# Nanobody design review: the Zooshikella carbon storage regulator

The target was the carbon storage regulator from Zooshikella.

Target sequence: MLILGRQVGQSLRVGDFRLILRGRNPKDAEITLVYGHRVRIMTVAYTLAFKLGKSITITPYSHRGNEFINERAMNQVNFHIRAPRDVPVIRDEVEAVRSQQST

Starting nanobody, numbered sequentially along the chain: QVQLQESGGGLVQPGGSLRLSCAASGLDFSVYDVSWYRQAPGKERELVATTLSGSGSTQYADSVKGRFTISRDNAKNTVSLQMNSLKPEDTAVYYCNLQGWPPDDGYDYWGQGTQVTVSS

Predicted complex (target, then binder):
């Protein structure tokens, strides 16, 4: 299981899926899911899991830090990702750097 | 092996109520979108209500809004459709559907259906 924090506007890739954090509310988050030409906009409640395809399960958690966590960490959604070991999980800022270097 | 079983259908008078249930074996309902569809004789199958994975947000067809309520029970691995103020036009076979994302990969599971008949 992998845990990745995202701020609003950031995304991650899980295999062939992309997850974009669009909004952050007290009890839920707004996300966009992308798979090829398919797009799904949905609201996901913290602590409730959802699936991507047959083998990927994601559970969102609110990270409303305490006073011991820096401001950036306080304003995140933490995605707990269960996926097969051969499924890559890549943050958008890392993927963008690699794509530019490959070109 | 995944199997869906609908129950709770029957004959009811106009204005009556029924509660349909959909139970699954071999999977966990909580991670799927779950929908009720219905098909009346001579008509196309139509979406009635959906409860989405994640937030559990619900959506309803205009023809049933305010009368039907979809709900999940994760402890029982079931989804229910409470149908109130039933009308003759609600007569149909009702189907439970589980759908993963994306929809093209054969993630859809369908029950065999349960008959609802609203007649005086």
């Amino acid at each position: 299981m992998l845990i990745l924090g995202r701020q609003v506007g950031q995304s991650l890739r899980v295999g062939d899926f992309r997850l974009i954090l669009r909004g952050r509310n007290p009890k839920d988050a707004e996300i966009t899911l992308v798979y090829g030409h398919r797009v799904r906009i949905m609201t996901v409640a913290y602590t409730l899991a959802f699936k991507l395809g047959k083998s990927i399960t994601i559970t969102p958690y609110s990270h409303r830090g305490n006073e011991f966590i820096n401001e950036r960490a306080m304003n995140q959604v933490n995605f707990h990702i269960r996926a097969p070991r051969d499924v890559p999980v890549i943050r958008d800022e890392v993927e963008a750097v690699r794509s530019q270097q490959s070109t | 092996q995944v199997q869906l079983q609908e129950s709770g259908g029957g004959l009811v008078q106009p204005g009556g109520s029924l509660r349909l249930s959909c139970a699954a074996s071999g999977l966990d309902f909580s991670v799927y979108d779950v929908s009720w569809y219905r098909q009346a004789p001579g008509k196309e199958r139509e979406l009635v209500a959906t409860t989405l994975s994640g937030s559990g947000s619900t959506q309803y067809a205009d023809s049933v809004k305010g009368r039907f309520t979809i709900s999940r029970d994760n402890a029982k691995n079931t989804v229910s459709l409470q149908m109130n103020s039933l009308k003759p036009e609600d007569t149909a076979v009702y189907y439970c559907n589980l759908q993963g994302w994306p929809p093209d990969d054969g993630y859809d599971y369908w029950g065999q259906g349960t008959q609802v008949t609203v007649s005086s």

All structures and effects described here came from computational prediction, and none was confirmed by experiment.

## CDR3 and the flanking loops

According to the prediction, W101Y+Y107K made the starting binder far worse at holding the target. In CDR3, W101 had lain against target F17, L33 and R38 through R40, with a backbone hydrogen bond to target G53, while Y107 rested on target K54. The mutant could not be placed reliably. Tyrosine may have covered too little of the patch, and lysine may have been repelled by target K54.

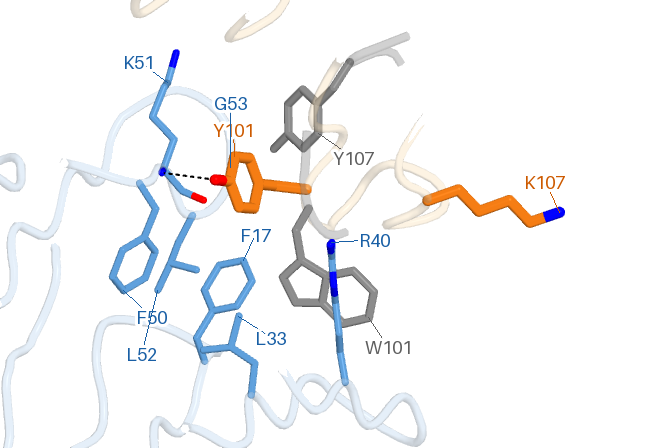
W101Y+Y107K near target F17, L33, R40 and G53, with old side chains in gray, new ones in orange and target residues in blue. Throughout, dashed lines are the polar contacts of just the one model drawn; some don't hold up in repeat predictions, and the text doesn't count them.

The L52F+P102A change hurt predicted binding. The binder's L52, in CDR2, had only grazed target R40, whereas P102 in CDR3 sat against target F17 and Y35. No dependable pose emerged. Proline stiffens a loop and fits well against aromatic rings, so alanine plausibly gave up both advantages, though the added bulk at 52 could also have mattered.

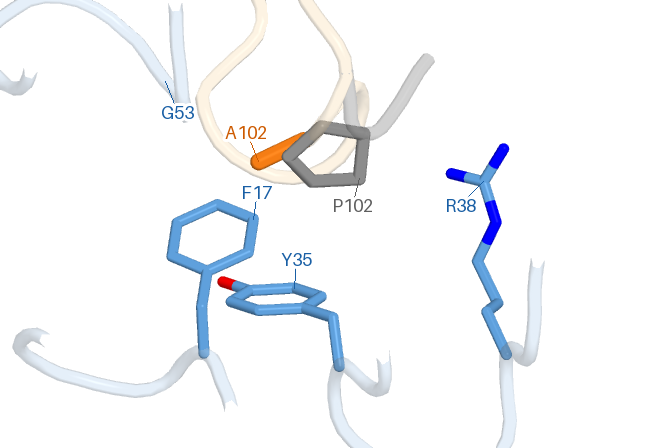
P102A beside target F17, Y35 and R38.

The computed verdict on S53G+D104H was reduced binding. Binder S53, in CDR2, had brushed target R40, M42, A49 and F50, and D104 in CDR3 had formed a salt bridge with target R38. Histidine lacks the negative charge for that pairing, and glycine may have loosened CDR2, but the mutant's position was too uncertain to show either effect.

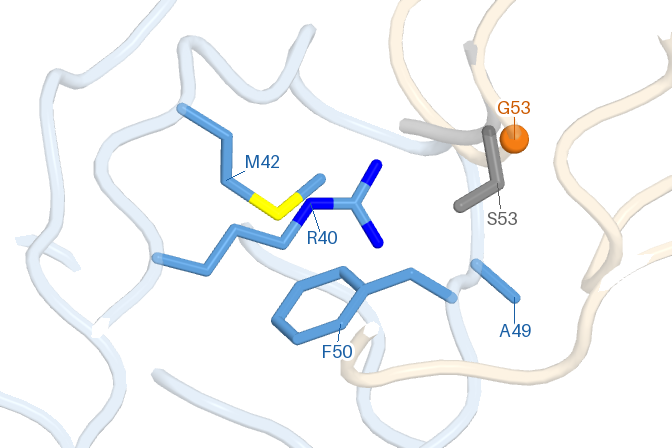
S53G laid onto the parent's pose, near target R40, M42, A49 and F50.

Swapping in S30H+D104N+Y107R left a weaker binder in the model. S30, in CDR1, had made only a glancing contact with target A49. Asparagine kept the shape of D104 without its charge, and arginine put a positive group where Y107 had met target K54. The complex was poorly defined, but both CDR3 mutations seemed ill suited to this basic stretch of the target.

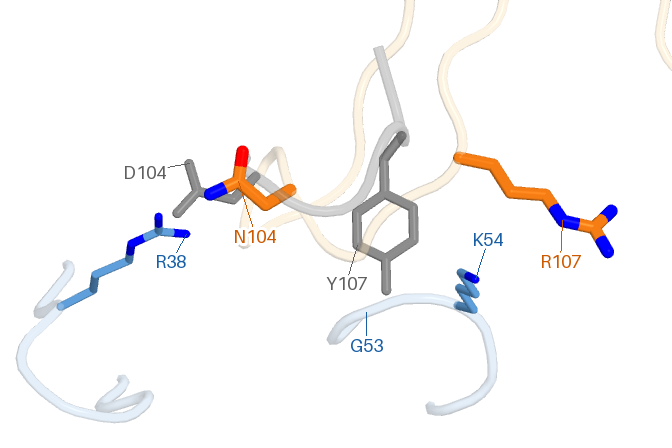
Y107R and D104N near target R38, G53 and K54.

## CDR1 and the target's A49 to K51 stretch

With V31L+D105S+Y107V, the binder was predicted to hold the target more strongly, and this mutant became the parent. V31 in CDR1 had touched target A49 and K51; the longer leucine kept both and reached F50 too. In CDR3, D105 had skimmed target Y35 and K54, whereas serine settled against target G53. Valine at 107 retained only a faint contact with target K54. Extra hydrophobic contact at 31 was a plausible contributor, although the three mutations were not separated.

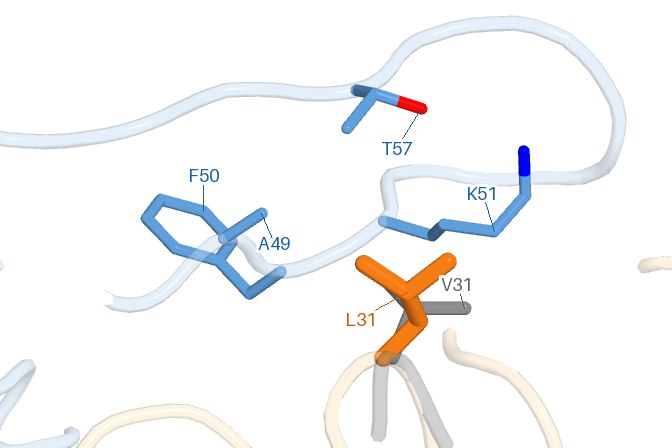
V31L beside target A49, F50 and K51.

The G54D+P103I+S105Q mutant was dropped, with much weaker predicted binding. Binder G54 in CDR2 had lain lightly along target M42 to A45, L48 and F50, P103 had grazed target R38, and S105 had rested on target G53. All three replacements were larger, and one brought a charge to a mostly nonpolar surface. Crowding or a reshaped CDR3 could have been responsible, but there was no trustworthy structure to check.

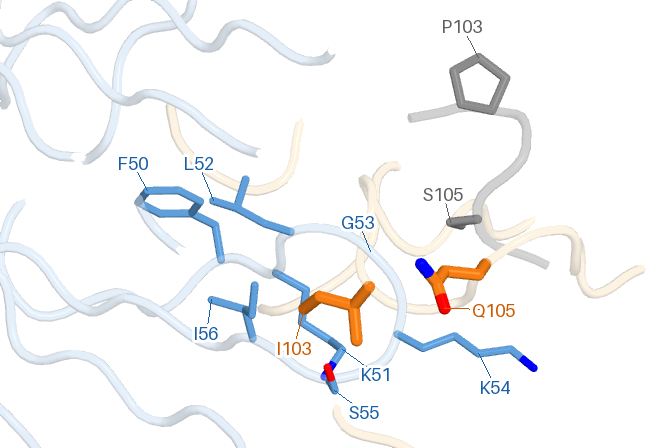
S105Q and P103I laid onto the parent's pose, with target F50 through I56.

By prediction, L31V+S53G made the binder worse at holding the target, so the parent stayed. The mutant shortened the side chain that had reached target F50 and removed the CDR2 serine that skirted target R40, M42, T43 and F50. Its placement was uncertain. Glycine at binder position 53 had again accompanied a loss, though again with another mutation present.

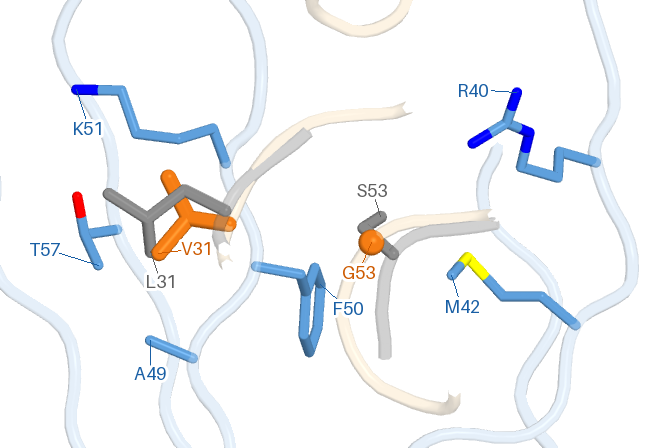
L31V+S53G near target R40, M42, A49, F50 and K51.

## CDR2 and the target's T43 and V44

The L31V+G54S+S55G change also hurt modelled binding. V31 kept target A49 and K51 and gained a backbone hydrogen bond with K51, but lost F50. Binder S54 made a firmer contact with target V44 than glycine had. Binder S55 had hydrogen-bonded to the backbone of target T43 and pressed on T43 and V44, whereas its glycine replacement merely brushed target L48. Losing the F50 contact and this CDR2 anchor probably outweighed the gains.

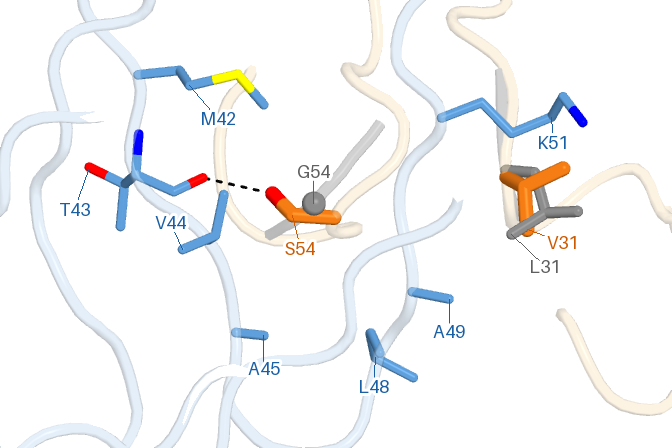
G54S and L31V with target M42 to A45, L48, A49 and K51.

## The target's hydrophobic face, from F17 to L52

The verdict on S30L+W101L was sharply reduced predicted binding. S30 had been marginal, just reaching target A49, but W101 had spanned target F17, L33, Y35 and R38 through R40. The model found no convincing arrangement for the mutant. Leucine is hydrophobic but lacks tryptophan's broad, flat surface, which suggested, as the tyrosine mutant had, that this site needed a large ring system.

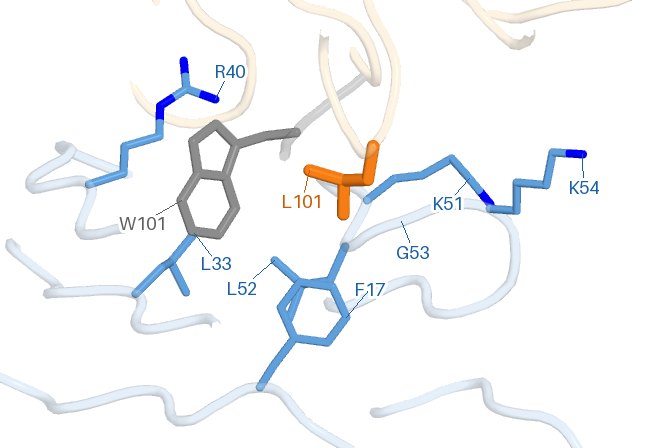
W101L laid onto the parent's pose, near target F17, L33, R40 and L52.

Swapping in S30G+L31F produced a much stronger binder by prediction, and it became the parent. The pose shifted. Where L31 had touched target A49, F50 and K51, F31 nestled among target L33, R40, M42, F50 and L52 and made a backbone hydrogen bond to R40. Position 30 traded a faint contact with target A49 for one with M42.

Elsewhere in CDR1, G26 gained a backbone hydrogen bond with target A49, and D28 bonded to the backbone of target A45 and lay against L48. The binder gave up Y32's packing on target K51, D33's salt bridge with target R40 and S55's backbone bond with target T43. Burying an aromatic ring in a hydrophobic cluster plausibly repaid those losses, and glycine may have let the loop adjust, but neither mutation was tested alone.

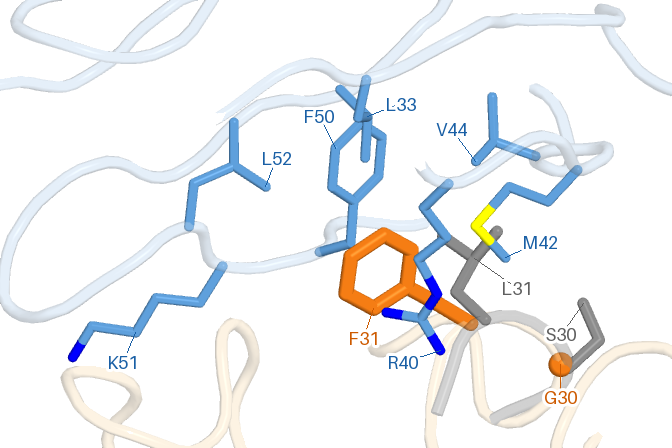
L31F and S30G, with the old binder laid onto the new pose, near target L33, R40, M42, F50 and L52.

## The rim of the interface and target A45 to A49

Given G54S+Q99K, the binder was expected to bind more strongly, and both mutations were carried forward. Neither position 54 in CDR2 nor 99 in CDR3 touched the target consistently, before or after. The one new contact was between framework N77 and target L48. The mutated residues' contacts did not explain the gain, which may have come indirectly through loop shape.

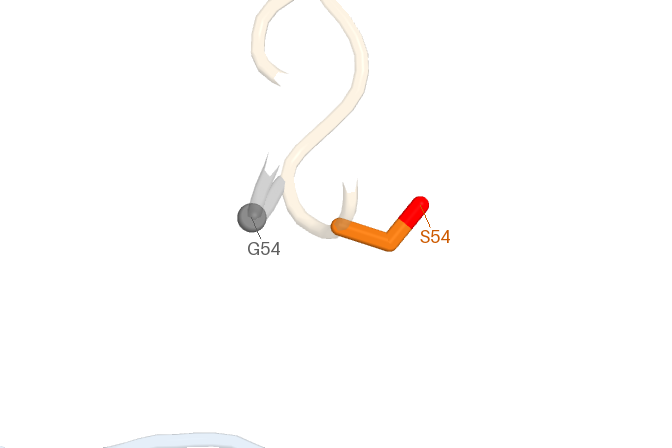
G54S, with no target residue close enough to be drawn.

The D28W+D104W mutant was set aside, its modelled binding far weaker. D28 had hydrogen-bonded to the backbone of target A45 and A49 and packed against L48, while D104 by then only brushed target R38. No reliable complex was obtained. Tryptophan may have been too bulky for the close approach at 28, and the pair also removed two negative charges from a binder facing a basic surface.

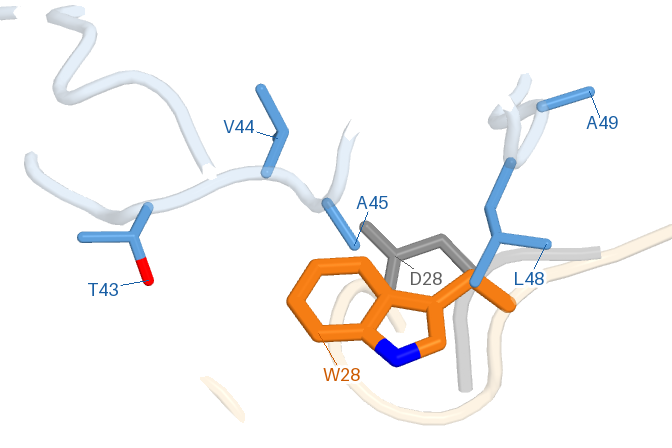
D28W beside target V44, A45, L48 and A49.

According to the model, D28Y+F31P made the binder far worse at holding the target. Y28 still touched target A45 and L48 but made neither of aspartate's hydrogen bonds. P31 reached only target M42, losing L33, F50, L52 and the bond to R40. Binder G26 and N77 also let go of target A49 and L48, and W101 lost target L52 while gaining V34 and R38. The D33 salt bridge with target R40 returned, but apparently could not make up for a loosened CDR1.

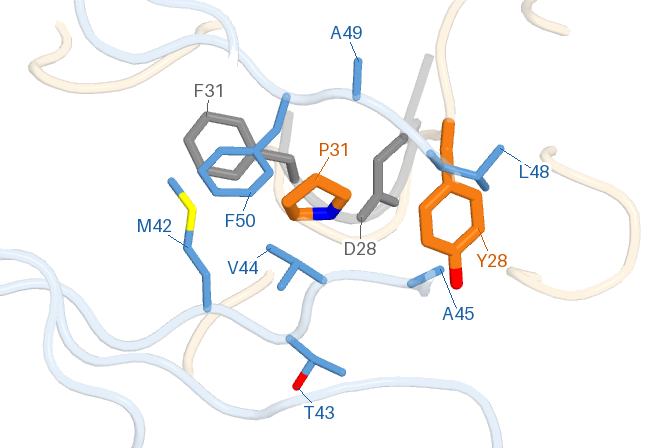
F31P and D28Y with target M42, A45, L48, A49 and F50.

## The aromatic residues and the CDR3 prolines

The F31L+P102V+D104Y change hurt predicted binding badly. It removed the ring lodged among target L33, M42, F50 and L52, the proline resting on target F17 and Y35, and the acid near target R38. The mutant had no well-defined pose. Leucine at 31 had accompanied a gain when it replaced valine, but probably filled this site less completely than phenylalanine. The two CDR3 mutations could have contributed as much.

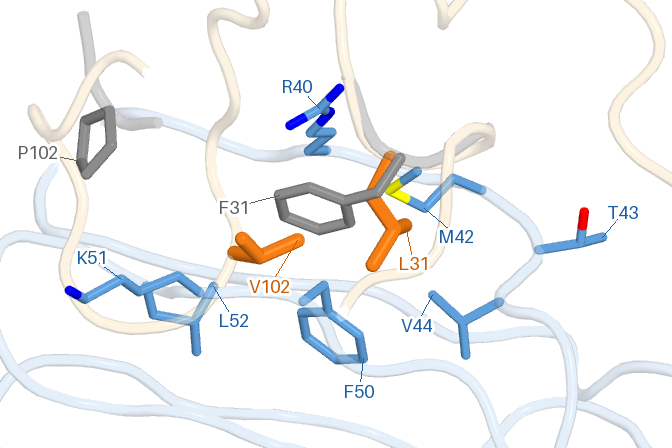
F31L and P102V laid onto the parent's pose, with target R40, M42, F50 and L52.

The computed verdict on P102Y+S105A was greatly reduced binding. S105 had only skimmed target Y35, G53 and K54, so losing P102's fit against target F17 and Y35 seemed the likelier cause, though the mutant's placement was unresolved. Alanine, valine and tyrosine at 102 had all appeared in weaker mutants, hinting that proline's backbone constraint mattered more than size.

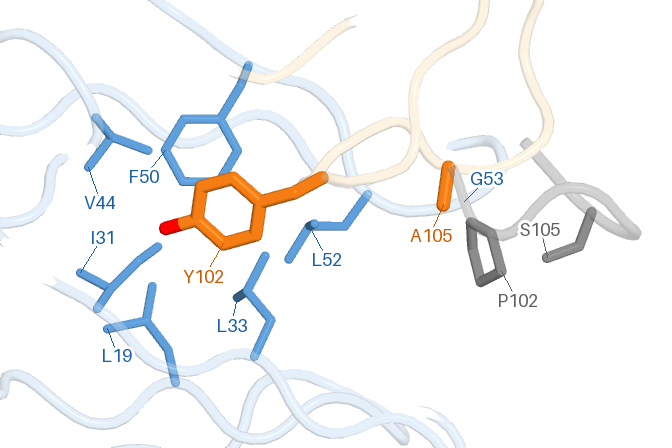
P102Y+S105A laid onto the parent's pose, with target L33, F50, L52 and G53.

Swapping in Y32R+S53Y gave a much weaker binder in the prediction. In the parent, Y32 in CDR1 lay on target F50 and hydrogen-bonded to the backbone of K51, and S53 in CDR2 hydrogen-bonded to target R40. The model could not settle on a complex. Arginine replaced an aromatic contact with a positive charge near target K51, and tyrosine was probably too long to reproduce serine's bond.

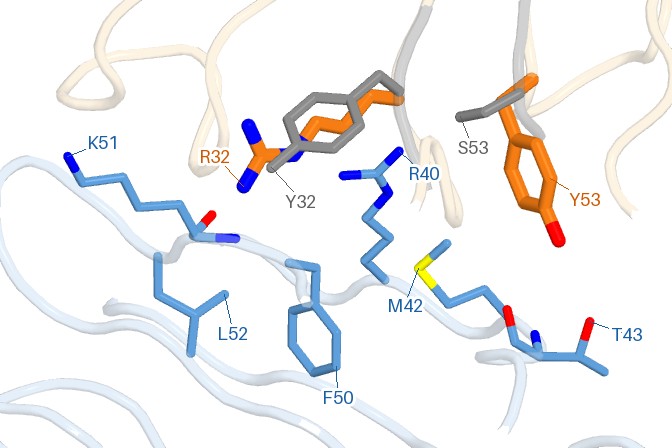
Y32R+S53Y laid onto the parent's pose, near target R40, M42, F50 and K51.

With W101F+S105D, the binder was predicted to bind far less strongly. F101 kept target F17, L33, Y35, R40 and the backbone bond with G53, and added V34 and R38, but lost L52. D105 only grazed target G53 and K54. Binder D33 regained its salt bridge with target R40, and K99 and G100 formed backbone hydrogen bonds to the same arginine. Meanwhile G26 and D28 lost their backbone bonds with target A49, and Y32 its bond to target K51. The smaller ring may have seated the binder differently at CDR1's expense, although aspartate's role was not isolated.

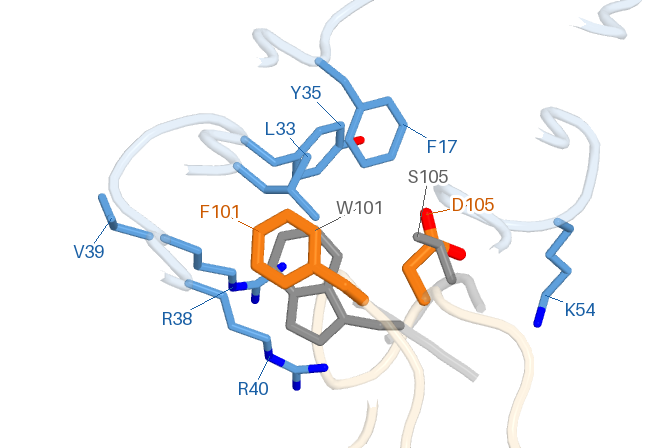
W101F+S105D with target F17, L33, Y35, R38, R40 and K54.

The P102K+P103V mutant was rejected, as its predicted binding was far poorer. P102 had rested on target F17 and Y35, while P103 had scarcely reached target R38. No credible pose was found. Removing both prolines probably relaxed the turn next to W101, and lysine added a positive charge close to target R38.

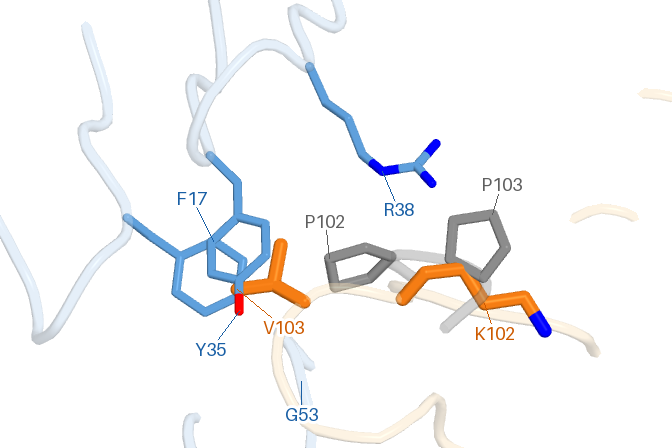
P102K+P103V laid onto the parent's pose, near target F17, Y35 and R38.

## The whole interface

The best design was the parent established by G54S+Q99K, which carried S30G+V31F+G54S+Q99K+D105S+Y107V relative to the start. Its predicted binding was far better than the starting nanobody's, and its interface was modelled with confidence.

Final sequence: QVQLQESGGGLVQPGGSLRLSCAASGLDFGFYDVSWYRQAPGKERELVATTLSSSGSTQYADSVKGRFTISRDNAKNTVSLQMNSLKPEDTAVYYCNLKGWPPDSGVDYWGQGTQVTVSS

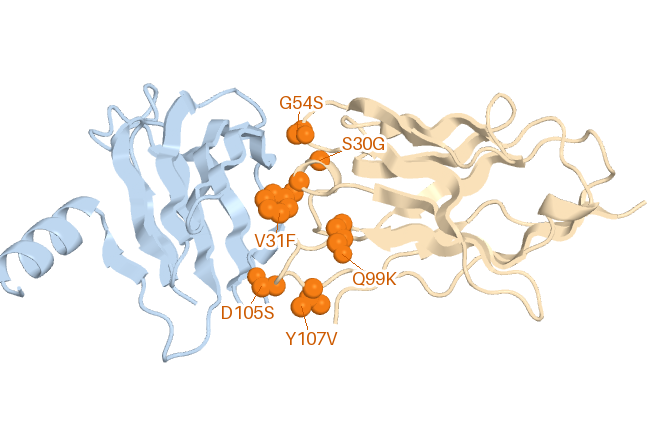
The whole final complex, with the target in pale blue, the binder in pale orange and the side chains that differ from the start as orange spheres.

Because every mutant combined mutations, the preferences at individual positions remained inferences. The predictions favored two large aromatic residues on the target's hydrophobic face: phenylalanine at binder position 31, against target L33, M42, F50 and L52, and tryptophan at 101, against target F17, L33, Y35, R40 and L52. Proline at 102 covered target F17 and Y35, and tyrosine at 32 covered target F50.

Around that core, they favored compact residues and hydrogen bonds to the target's backbone. Binder G26 and D28 held target A49, D28 also held A45, Y32 held K51, and W101 held G53. Serine at binder position 53 bonded to target R40, while N77 and V107 touched target L48 and K54, respectively.

The predictions argued against shrinking the aromatics at 31 and 101, replacing the CDR3 prolines, putting bulky rings at 28 or 53, and adding positive charge beside target R38, K51 or K54. They also argued against pursuing the salt bridge between binder D33 and target R40 at the cost of CDR1's hydrogen bonds, since both mutants that restored it were computed to bind far more weakly.